# Substitutions in a minibinder against a peptidase A2 domain-containing protein

The target was a peptidase A2 domain-containing protein from the Patescibacteria group.

Target sequence: MSAYKYQYSLLPGLEKTGIYAPMLPVTFINNKFEFSTFALVDSGAVRGLISTVIADELELKWQNIPKSVGFTTSGQFIYHKIPKLTVRVEDYEFVISINVAEGINPFKCILGRNDIFQKAKITFEGYKKEFQIEFRNLN

Starting binder sequence: MMTEEDREFLERVVEEMKEILKEKYGLSEEEAEEYAEGLRKLAEKNPVLVSKEYRFPAEQYAQLAQHLLKRRRRQ

Predicted complex (target, then binder):
């Protein structure tokens, strides 16, 4: 079982804040459409979240899915649930359920407890700005 | 579609990324150029990746290239 090490990165679109976060290189795949970006590894999130910009690159047709309303400390937001989306991290592919949110930063991309945290042991060393992922189900 | 502005950014960030790959990660000029070409191909496929709304610092493009493009080359 291989462990993959990553450095924290500045938050996209918020680089001036100087905030470093555990940003994981990922590729989303919907049929022939692919999009590669960084996803925040977020133990505080139940499901993953992507912007409509990312969803459009993947041709997810989120406009055809009935909207739902979610709430943050900043107010409410509109999202569309995508029940199946393939994610590739390194040599591993797995299917997730993910939300497409309207009106958020276009680079916003989160993986949460019901996806990446079910597939891997994740070790955070915030003082070194490093994290590590070991995928469990290689057989 | 990639705008002229985004294309200019891509060329700037590619050169910066190559320097990071050589200096920080010990790659040769030839290896760094392979990653640069890979990033150019990704940006042509998904111009959003280098759009004004979606730009990353060069270090992040270097990390993206190392993790995603290196694996693809092995296939």
């Amino acid at each position: 079982m291989s462990a993959y090490k990553y450095q924290y990165s500045l938050l996209p679109g918020l680089e001036k804040t100087g905030i470093y976060a555990p940003m994981l290189p990922v590729t989303f795949i919907n049929n022939k459409f692919e999009f590669s970006t960084f996803a925040l590894v977020d133990s505080g999130a139940v499901r993953g979240l992507i912007s409509t910009v990312i969803a459009d690159e993947l041709e997810l047709k989120w406009q055809n899915i009935p909207k739902s309303v979610g709430f943050t400390t900043s107010g409410q937001f509109i999202y569309h649930k995508i029940p199946k989306l393939t994610v590739r991290v390194e040599d591993y592919e797995f299917v997730i359920s993910i939300n497409v949110a309207e009106g958020i930063n276009p680079f916003k991309c989160i993986l949460g407890r019901n996806d990446i945290f079910q597939k891997a042991k994740i070790t955070f060393e915030g003082y070194k700005k490093e994290f590590q992922i070991e995928f469990r189900n290689l057989n | 579609m990639m705008t002229e502005e985004d294309r200019e950014f891509l060329e700037r960030v590619v050169e910066e990324m190559k320097e990071i790959l050589k200096e920080k990660y010990g790659l040769s000029e030839e290896e760094a150029e392979e990653y640069a070409e890979g990033l150019r191909k990704l940006a042509e496929k998904n111009p959003v990746l280098v759009s004004k709304e979606y730009r990353f610092p060069a270090e992040q493009y270097a990390q993206l290239a190392q993790h995603l493009l290196k694996r693809r080359r092995r296939q």

Every structure and outcome here was computed, and none was measured in an experiment.

## The binder loop beside target Phe35

Trial 1 took the starting binder as its template and changed valine 48 to histidine. This loop valine lay against target Phe35, Val53 and Glu57. The substitution produced much weaker predicted binding. The model could not place the variant reliably, perhaps because a larger, polar ring suited this mostly hydrophobic patch poorly.

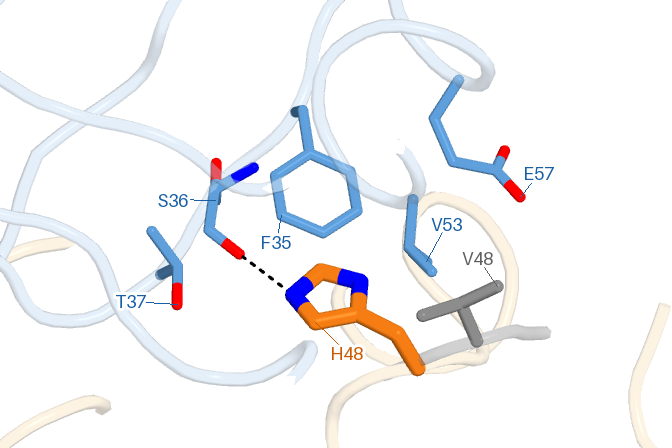
Valine 48 to histidine near target Phe35, Val53 and Glu57, with the old side chain gray, the new one orange and target residues blue. Dashes in these pictures mark polar contacts in a single prediction; some don't hold up in repeat predictions, and the text doesn't count them.

Trial 2 changed the same residue, valine 48, to alanine. Carrying it, the binder formed a modelled interaction far weaker than the template's. No dependable binding mode emerged, and a lone methyl group probably could not fill the space between target Phe35 and Val53.

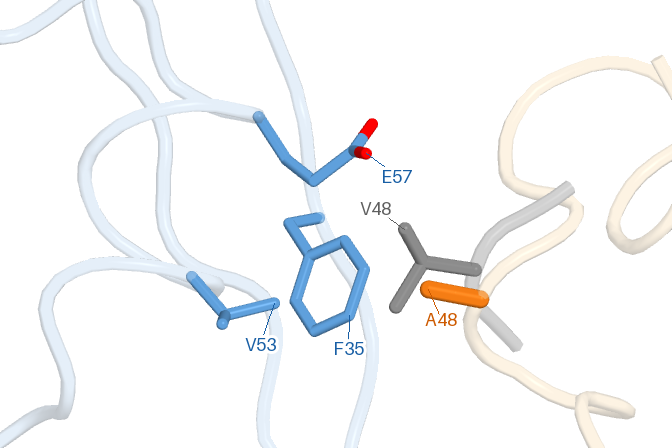
Valine 48 to alanine, with target Phe35, Val53 and Glu57.

Trial 3 combined aspartate 6 to glutamine, glycine 38 to alanine, asparagine 46 to phenylalanine and glutamine 60 to tryptophan. The first two had no lasting target contacts. Asn46 touched target Phe35 and hydrogen-bonded to Glu57, while Gln60 met target Ser9 and Phe38. Predicted binding worsened greatly, leaving the pose uncertain. Losing the two interface amides was a plausible cause, though their effects could not be separated here.

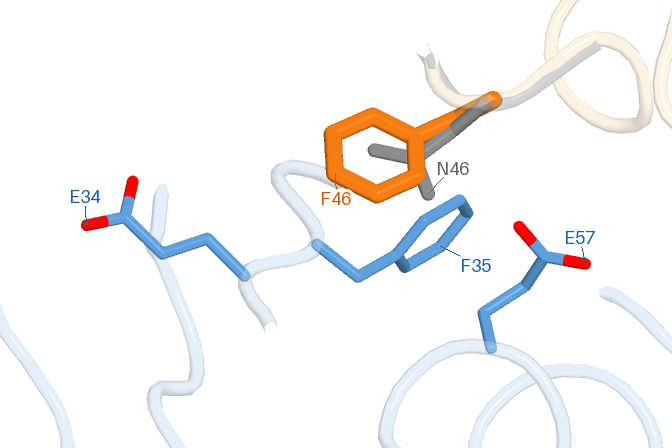
Asparagine 46 to phenylalanine, overlaid on the template's pose, with target Glu34, Phe35 and Glu57.

## The surface around target Phe38 and Pro25

Trial 4 paired leucine 49 to phenylalanine with phenylalanine 56 to tyrosine. Within the binder loop, Leu49 grazed target Phe35 and Ser36, and Phe56 rested on target Pro12 and Phe38. In this variant, the computed interaction was greatly weakened. Without a trustworthy structure, crowding at position 49 and burial of a hydroxyl at 56 both remained possible explanations.

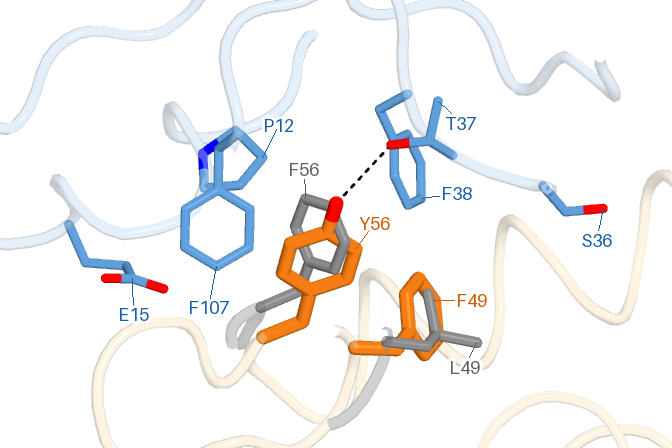
Phenylalanine 56 to tyrosine and leucine 49 to phenylalanine, with target Pro12, Ser36 and Phe38.

Trial 5 changed tyrosine 25 to phenylalanine, arginine 55 to methionine, phenylalanine 56 to aspartate and arginine 74 to tyrosine. Only Phe56 was firmly engaged, although Arg55 brushed target Glu15. The set produced far weaker predicted binding and no settled pose. A carboxylate facing target Pro12 and Phe38 was the likeliest liability, but it was not tested alone.

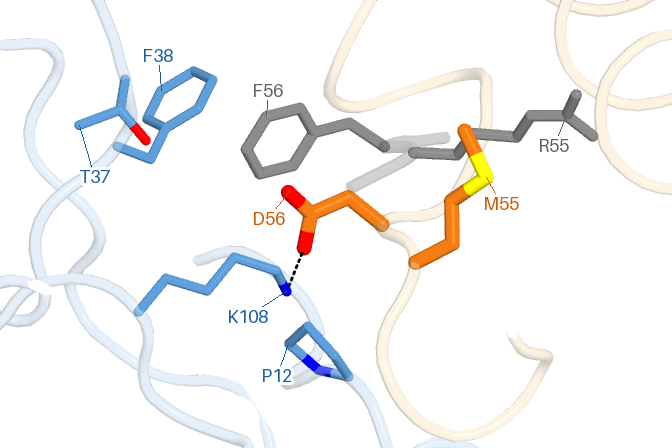
Phenylalanine 56 to aspartate and arginine 55 to methionine, with target Pro12, Thr37 and Phe38.

Trial 6 changed leucine 68 to arginine in the binder's third helix, where the leucine leaned on target Pro25. With arginine there, the binder was expected to bind far more weakly than the template. Its placement became unreliable, possibly because a long, charged side chain fitted poorly against the nonpolar proline ring.

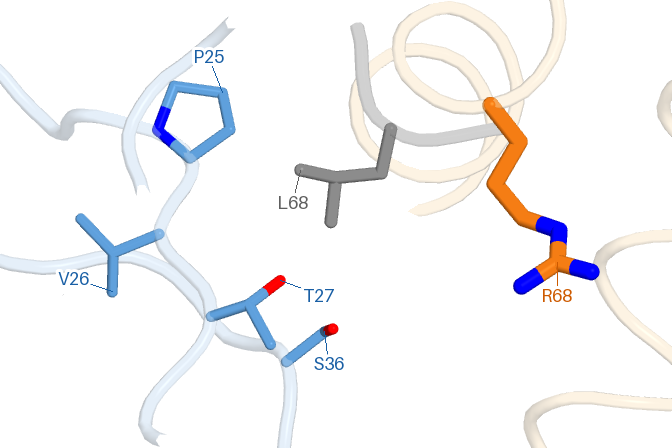
Leucine 68 to arginine, overlaid on the template's pose, with target Pro25, Val26 and Thr27.

Trial 7 changed glutamine 60 to valine, earlier in the same helix, where glutamine spanned target Ser9 and Phe38. Computed binding worsened sharply. Val60 still touched Phe38 but no longer Ser9, suggesting that a short, branched side chain lacked the necessary reach.

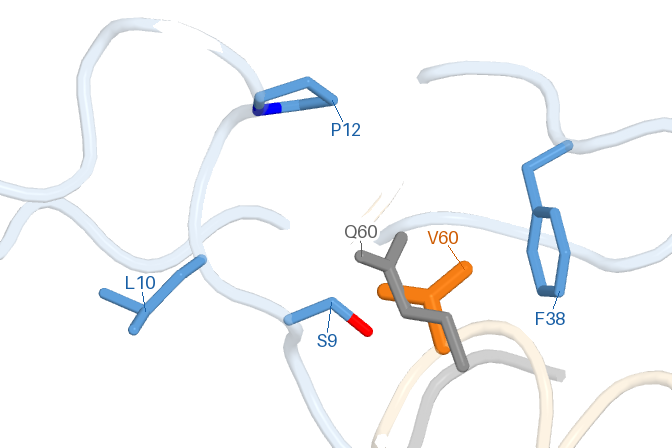
Glutamine 60 to valine, with target Ser9, Pro12 and Phe38.

## Along the target strand from Glu34 to Phe38

Trial 8 changed valine 48 to isoleucine, at the contact with target Phe35, Val53 and Glu57. In this variant, the predicted interaction was roughly preserved, and the template stayed as it was. Ile48 kept the same partners, while binder Arg71 lost its packing against target Glu90. The site apparently accepted either branched aliphatic residue, with nothing gained from the extra carbon.

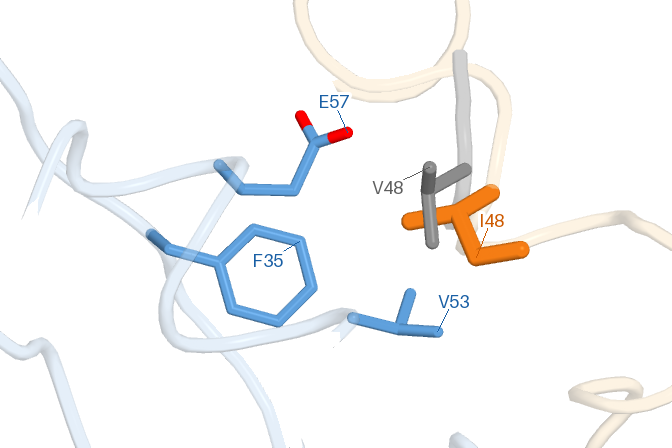
Valine 48 to isoleucine, with target Phe35, Val53 and Glu57.

Trial 9 combined asparagine 46 to arginine with histidine 67 to aspartate. Asn46 hydrogen-bonded to target Glu57, and His67, in the third helix, touched target Tyr6 and Pro25 and hydrogen-bonded to Glu90. The pair produced much weaker modelled binding, with no credible pose. Aspartate may have repelled Glu90, or arginine may have been too large for its loop site.

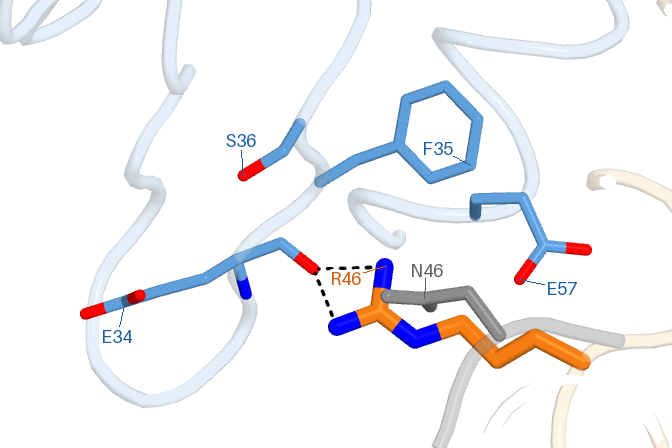
Asparagine 46 to arginine, with target Glu34, Phe35 and Glu57.

Trial 10 changed lysine 45 to arginine, glutamate 53 to serine, phenylalanine 56 to proline and glutamine 63 to methionine. Lys45 skimmed target Glu34, Glu53 met target Pro106, and both Phe56 and Gln63 contacted target Phe38. Carrying these, the binder formed a predicted interaction far weaker than the template's. Its contacts could not be assigned, but proline removed an aromatic ring and may have distorted the loop.

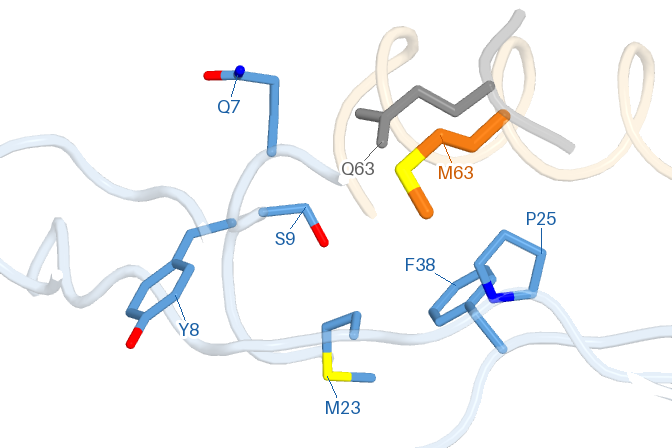
Glutamine 63 to methionine, with target Ser9, Pro25 and Phe38.

Trial 11 changed glutamate 53 to tryptophan, phenylalanine 56 to tyrosine, proline 57 to tyrosine and leucine 64 to serine. The original residues touched target Pro106, Pro12, Glu15 and Phe38, respectively, with Phe56 also on Phe38. Predicted binding worsened greatly, and the binder's position was unresolved. Added bulk in the loop or lost hydrophobic packing in the helix could each have contributed.

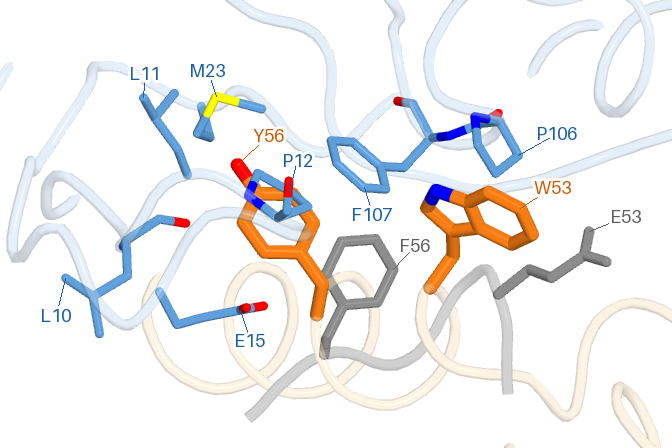
Glutamate 53 to tryptophan and phenylalanine 56 to tyrosine, overlaid on the template's pose, with target Pro12, Pro106 and Phe107.

Trial 12 changed only asparagine 46 to valine, beside target Phe35 and Glu57. In this variant, the modelled interaction was severely weakened, and no reliable complex emerged. Valine's side chain cannot hydrogen-bond to Glu57, so this position probably needed a polar group as well as packing.

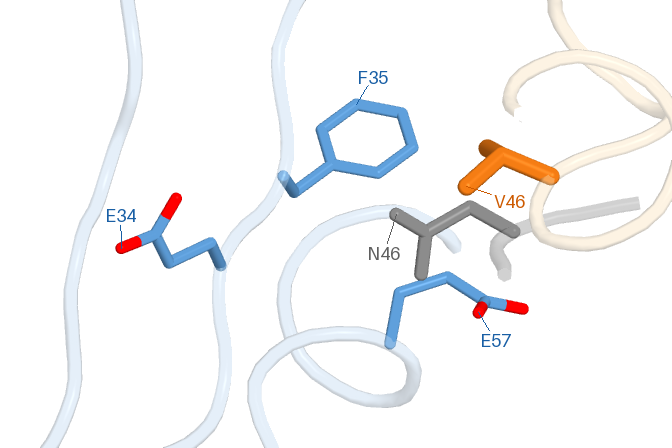
Asparagine 46 to valine, with target Glu34, Phe35 and Glu57.

Trial 13 paired tyrosine 54 to tryptophan with leucine 64 to aspartate. Tyr54 reached from the loop into target Phe35, Thr37, Ile54, Pro106 and Phe107, hydrogen-bonding to Thr37, while Leu64 covered target Phe38. The result was far weaker predicted binding and an uncertain pose. Losing the tyrosine hydroxyl or putting a charge against Phe38 might have been responsible.

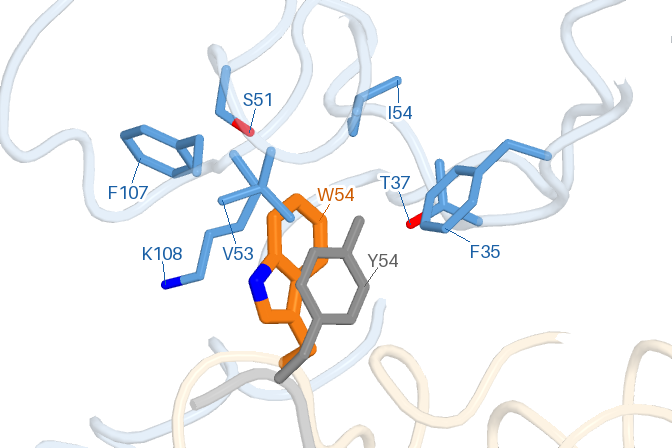
Tyrosine 54 to tryptophan, with target Phe35, Thr37, Ile54 and Phe107.

## The contacts with target Ser9 and Phe35

Trial 14 changed glutamine 60 to tryptophan alone, at the contact with target Ser9 and Phe38. This binder formed a computed interaction weaker than the template's. Trp60 kept Phe38 but lost Ser9. Binder Lys45 gained a salt bridge to target Glu34, Leu49 settled on target Phe35, and Phe56 exchanged target Phe38 for Phe107. Meanwhile, binder Tyr54 left target Ile54, and His67 lost its hydrogen bond to target Glu90. The bulky indole seemed to have shifted the whole interface.

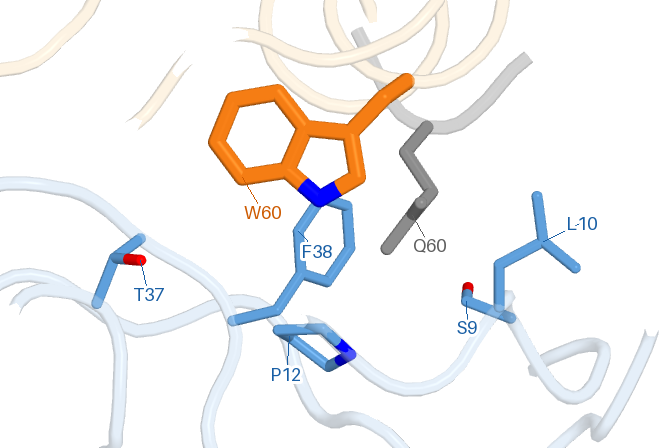
Glutamine 60 to tryptophan, with target Ser9, Pro12 and Phe38.

Trial 15 combined lysine 45 to arginine, asparagine 46 to glutamine, alanine 58 to proline and glutamate 59 to aspartate. Only Asn46 had steady partners, target Phe35 and Glu57. Predicted binding held about level, and the template was retained. Gln46 lay against target Phe35 and Ser36 and hydrogen-bonded to the Ser36 backbone, while binder Arg71 slipped off target Glu90. The longer amide apparently replaced one hydrogen bond with another.

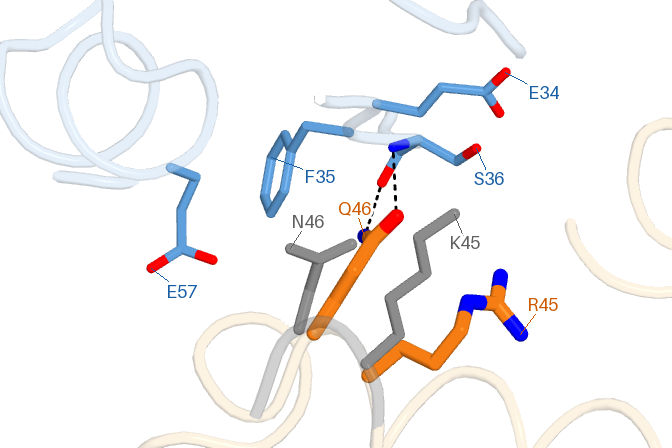
Asparagine 46 to glutamine and lysine 45 to arginine, with target Glu34, Phe35, Ser36 and Glu57.

Trial 16 changed glutamine 60 to methionine, again beside target Ser9 and Phe38. In this variant, the predicted interaction was strengthened, and it became the template. Met60 kept both partners and added target Pro12, and binder Phe56 gained target Phe107. Methionine probably offered glutamine's reach with a more hydrophobic tip, avoiding both valine's branching and tryptophan's bulk.

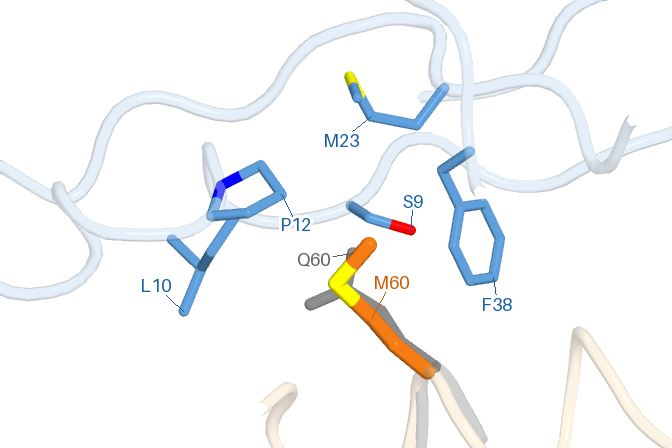
Glutamine 60 to methionine, with target Ser9, Pro12 and Phe38.

## The binder loop and third helix together

Trial 17 changed lysine 45 to arginine, asparagine 46 to glutamine, glutamine 66 to valine and leucine 68 to valine. In the Met60 template, Asn46 touched target Phe35 and hydrogen-bonded to Glu57 and the Glu34 backbone. Leu68 met target Pro25, and the other two had no persistent partners. The set produced tighter predicted binding, and all four were carried forward.

Gln46 again met target Phe35 and bonded to the Ser36 backbone, while Val68 only brushed target Pro25, Thr27 and Ser36. Binder Phe56 lost target Phe107, and Arg71 lost a salt bridge to target Asp91. These contacts did not explain the gain, and no single substitution could be credited.

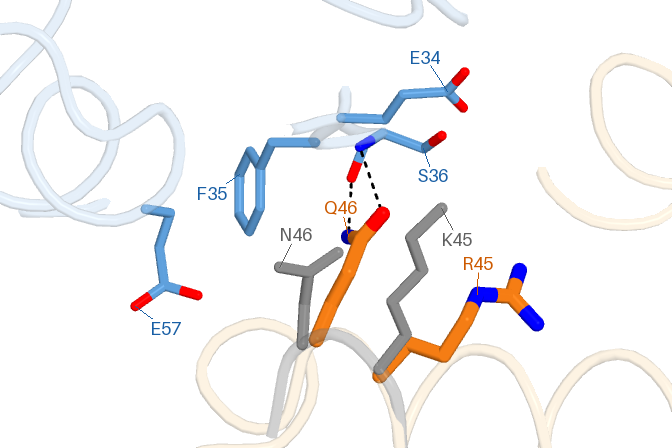
Asparagine 46 to glutamine and lysine 45 to arginine, beside target Glu34, Phe35, Ser36 and Glu57.

Trial 18 paired proline 57 to threonine, in the loop, with alanine 65 to isoleucine, in the third helix. Pro57 only grazed target Glu15, and Ala65 had no stable target contact. Carrying both, the binder formed a modelled interaction stronger than the template's and replaced it. Neither new residue steadily engaged the target. However, binder Gln46 traded target Ser36 for hydrogen bonds to Glu57 and the Glu34 backbone, Leu49 gained target Phe35, and Gln63 lost a hydrogen bond to target Ser9. The benefit was probably indirect, perhaps through the seating of the loop.

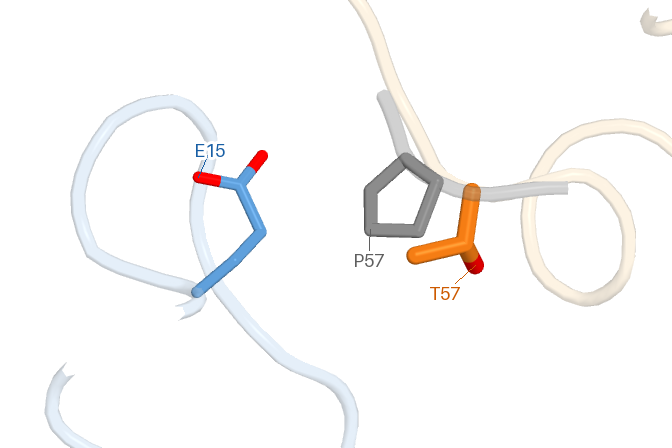
Proline 57 to threonine, with target Glu15.

Trial 19 changed glutamate 53 to aspartate, tyrosine 54 to glutamate, phenylalanine 56 to aspartate and glutamate 59 to proline. Glu53 touched target Pro106, Tyr54 met target Phe35, Thr37, Pro106 and Phe107, and Phe56 met target Pro12 and Phe38. Glu59 had no regular target partner. Predicted binding worsened greatly, so the template stood. No pose was dependable, plausibly because carboxylates had replaced both aromatic rings over a hydrophobic surface.

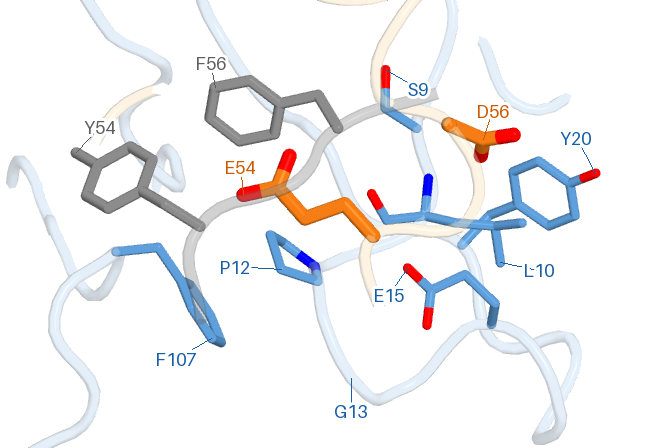
Tyrosine 54 to glutamate and phenylalanine 56 to aspartate, overlaid on the template's pose, with target Pro12, Glu15 and Phe107.

## The whole interface

The best design came from trial 18 and was predicted to bind far better than the starting binder, with a confidently modelled interface. It carried Arg45, Gln46, Thr57, Met60, Ile65, Val66 and Val68.

Final binder sequence: MMTEEDREFLERVVEEMKEILKEKYGLSEEEAEEYAEGLRKLAERQPVLVSKEYRFTAEMYAQLIVHVLKRRRRQ

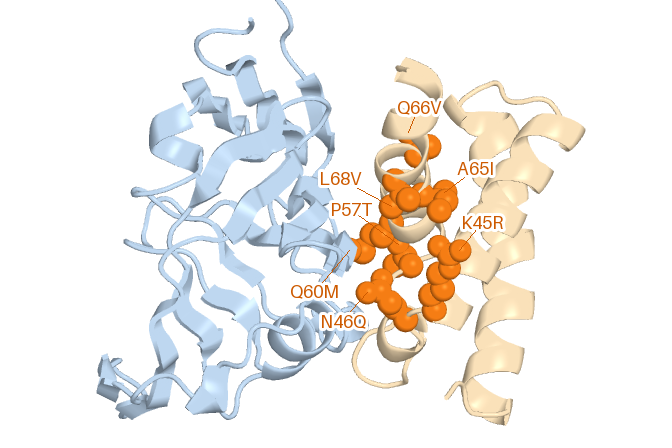
The final complex, with the target pale blue, the binder pale orange and side chains that differ from the start as orange spheres.

The predictions favored a binder that covered target Phe35 and Phe38. Around Phe35, they preferred a hydrogen-bonding amide at binder position 46 and valine or isoleucine at 48, with Leu49 alongside and Tyr54 bonded to target Thr37. Around Phe38, they favored flexible, hydrophobic methionine at 60, accompanied by binder Phe56, Gln63 and Leu64. Every variant that altered Tyr54, Phe56 or Leu64 fared much worse, which argued for keeping those aromatic and aliphatic side chains, although none was changed alone.

Farther along the third helix, His67 lay on target Pro25 and Val26 and hydrogen-bonded to Thr27, while binder Lys70 and Arg74 formed salt bridges with target Glu90 and Asp91, respectively. This suggested a preference for polar and basic residues at that edge, though no trial isolated it. The clearest things to avoid, according to the predictions, were valine at binder position 46, alanine or histidine at 48, valine or tryptophan at 60 and arginine at 68. The combined substitutions also argued against acidic side chains facing either target phenylalanine.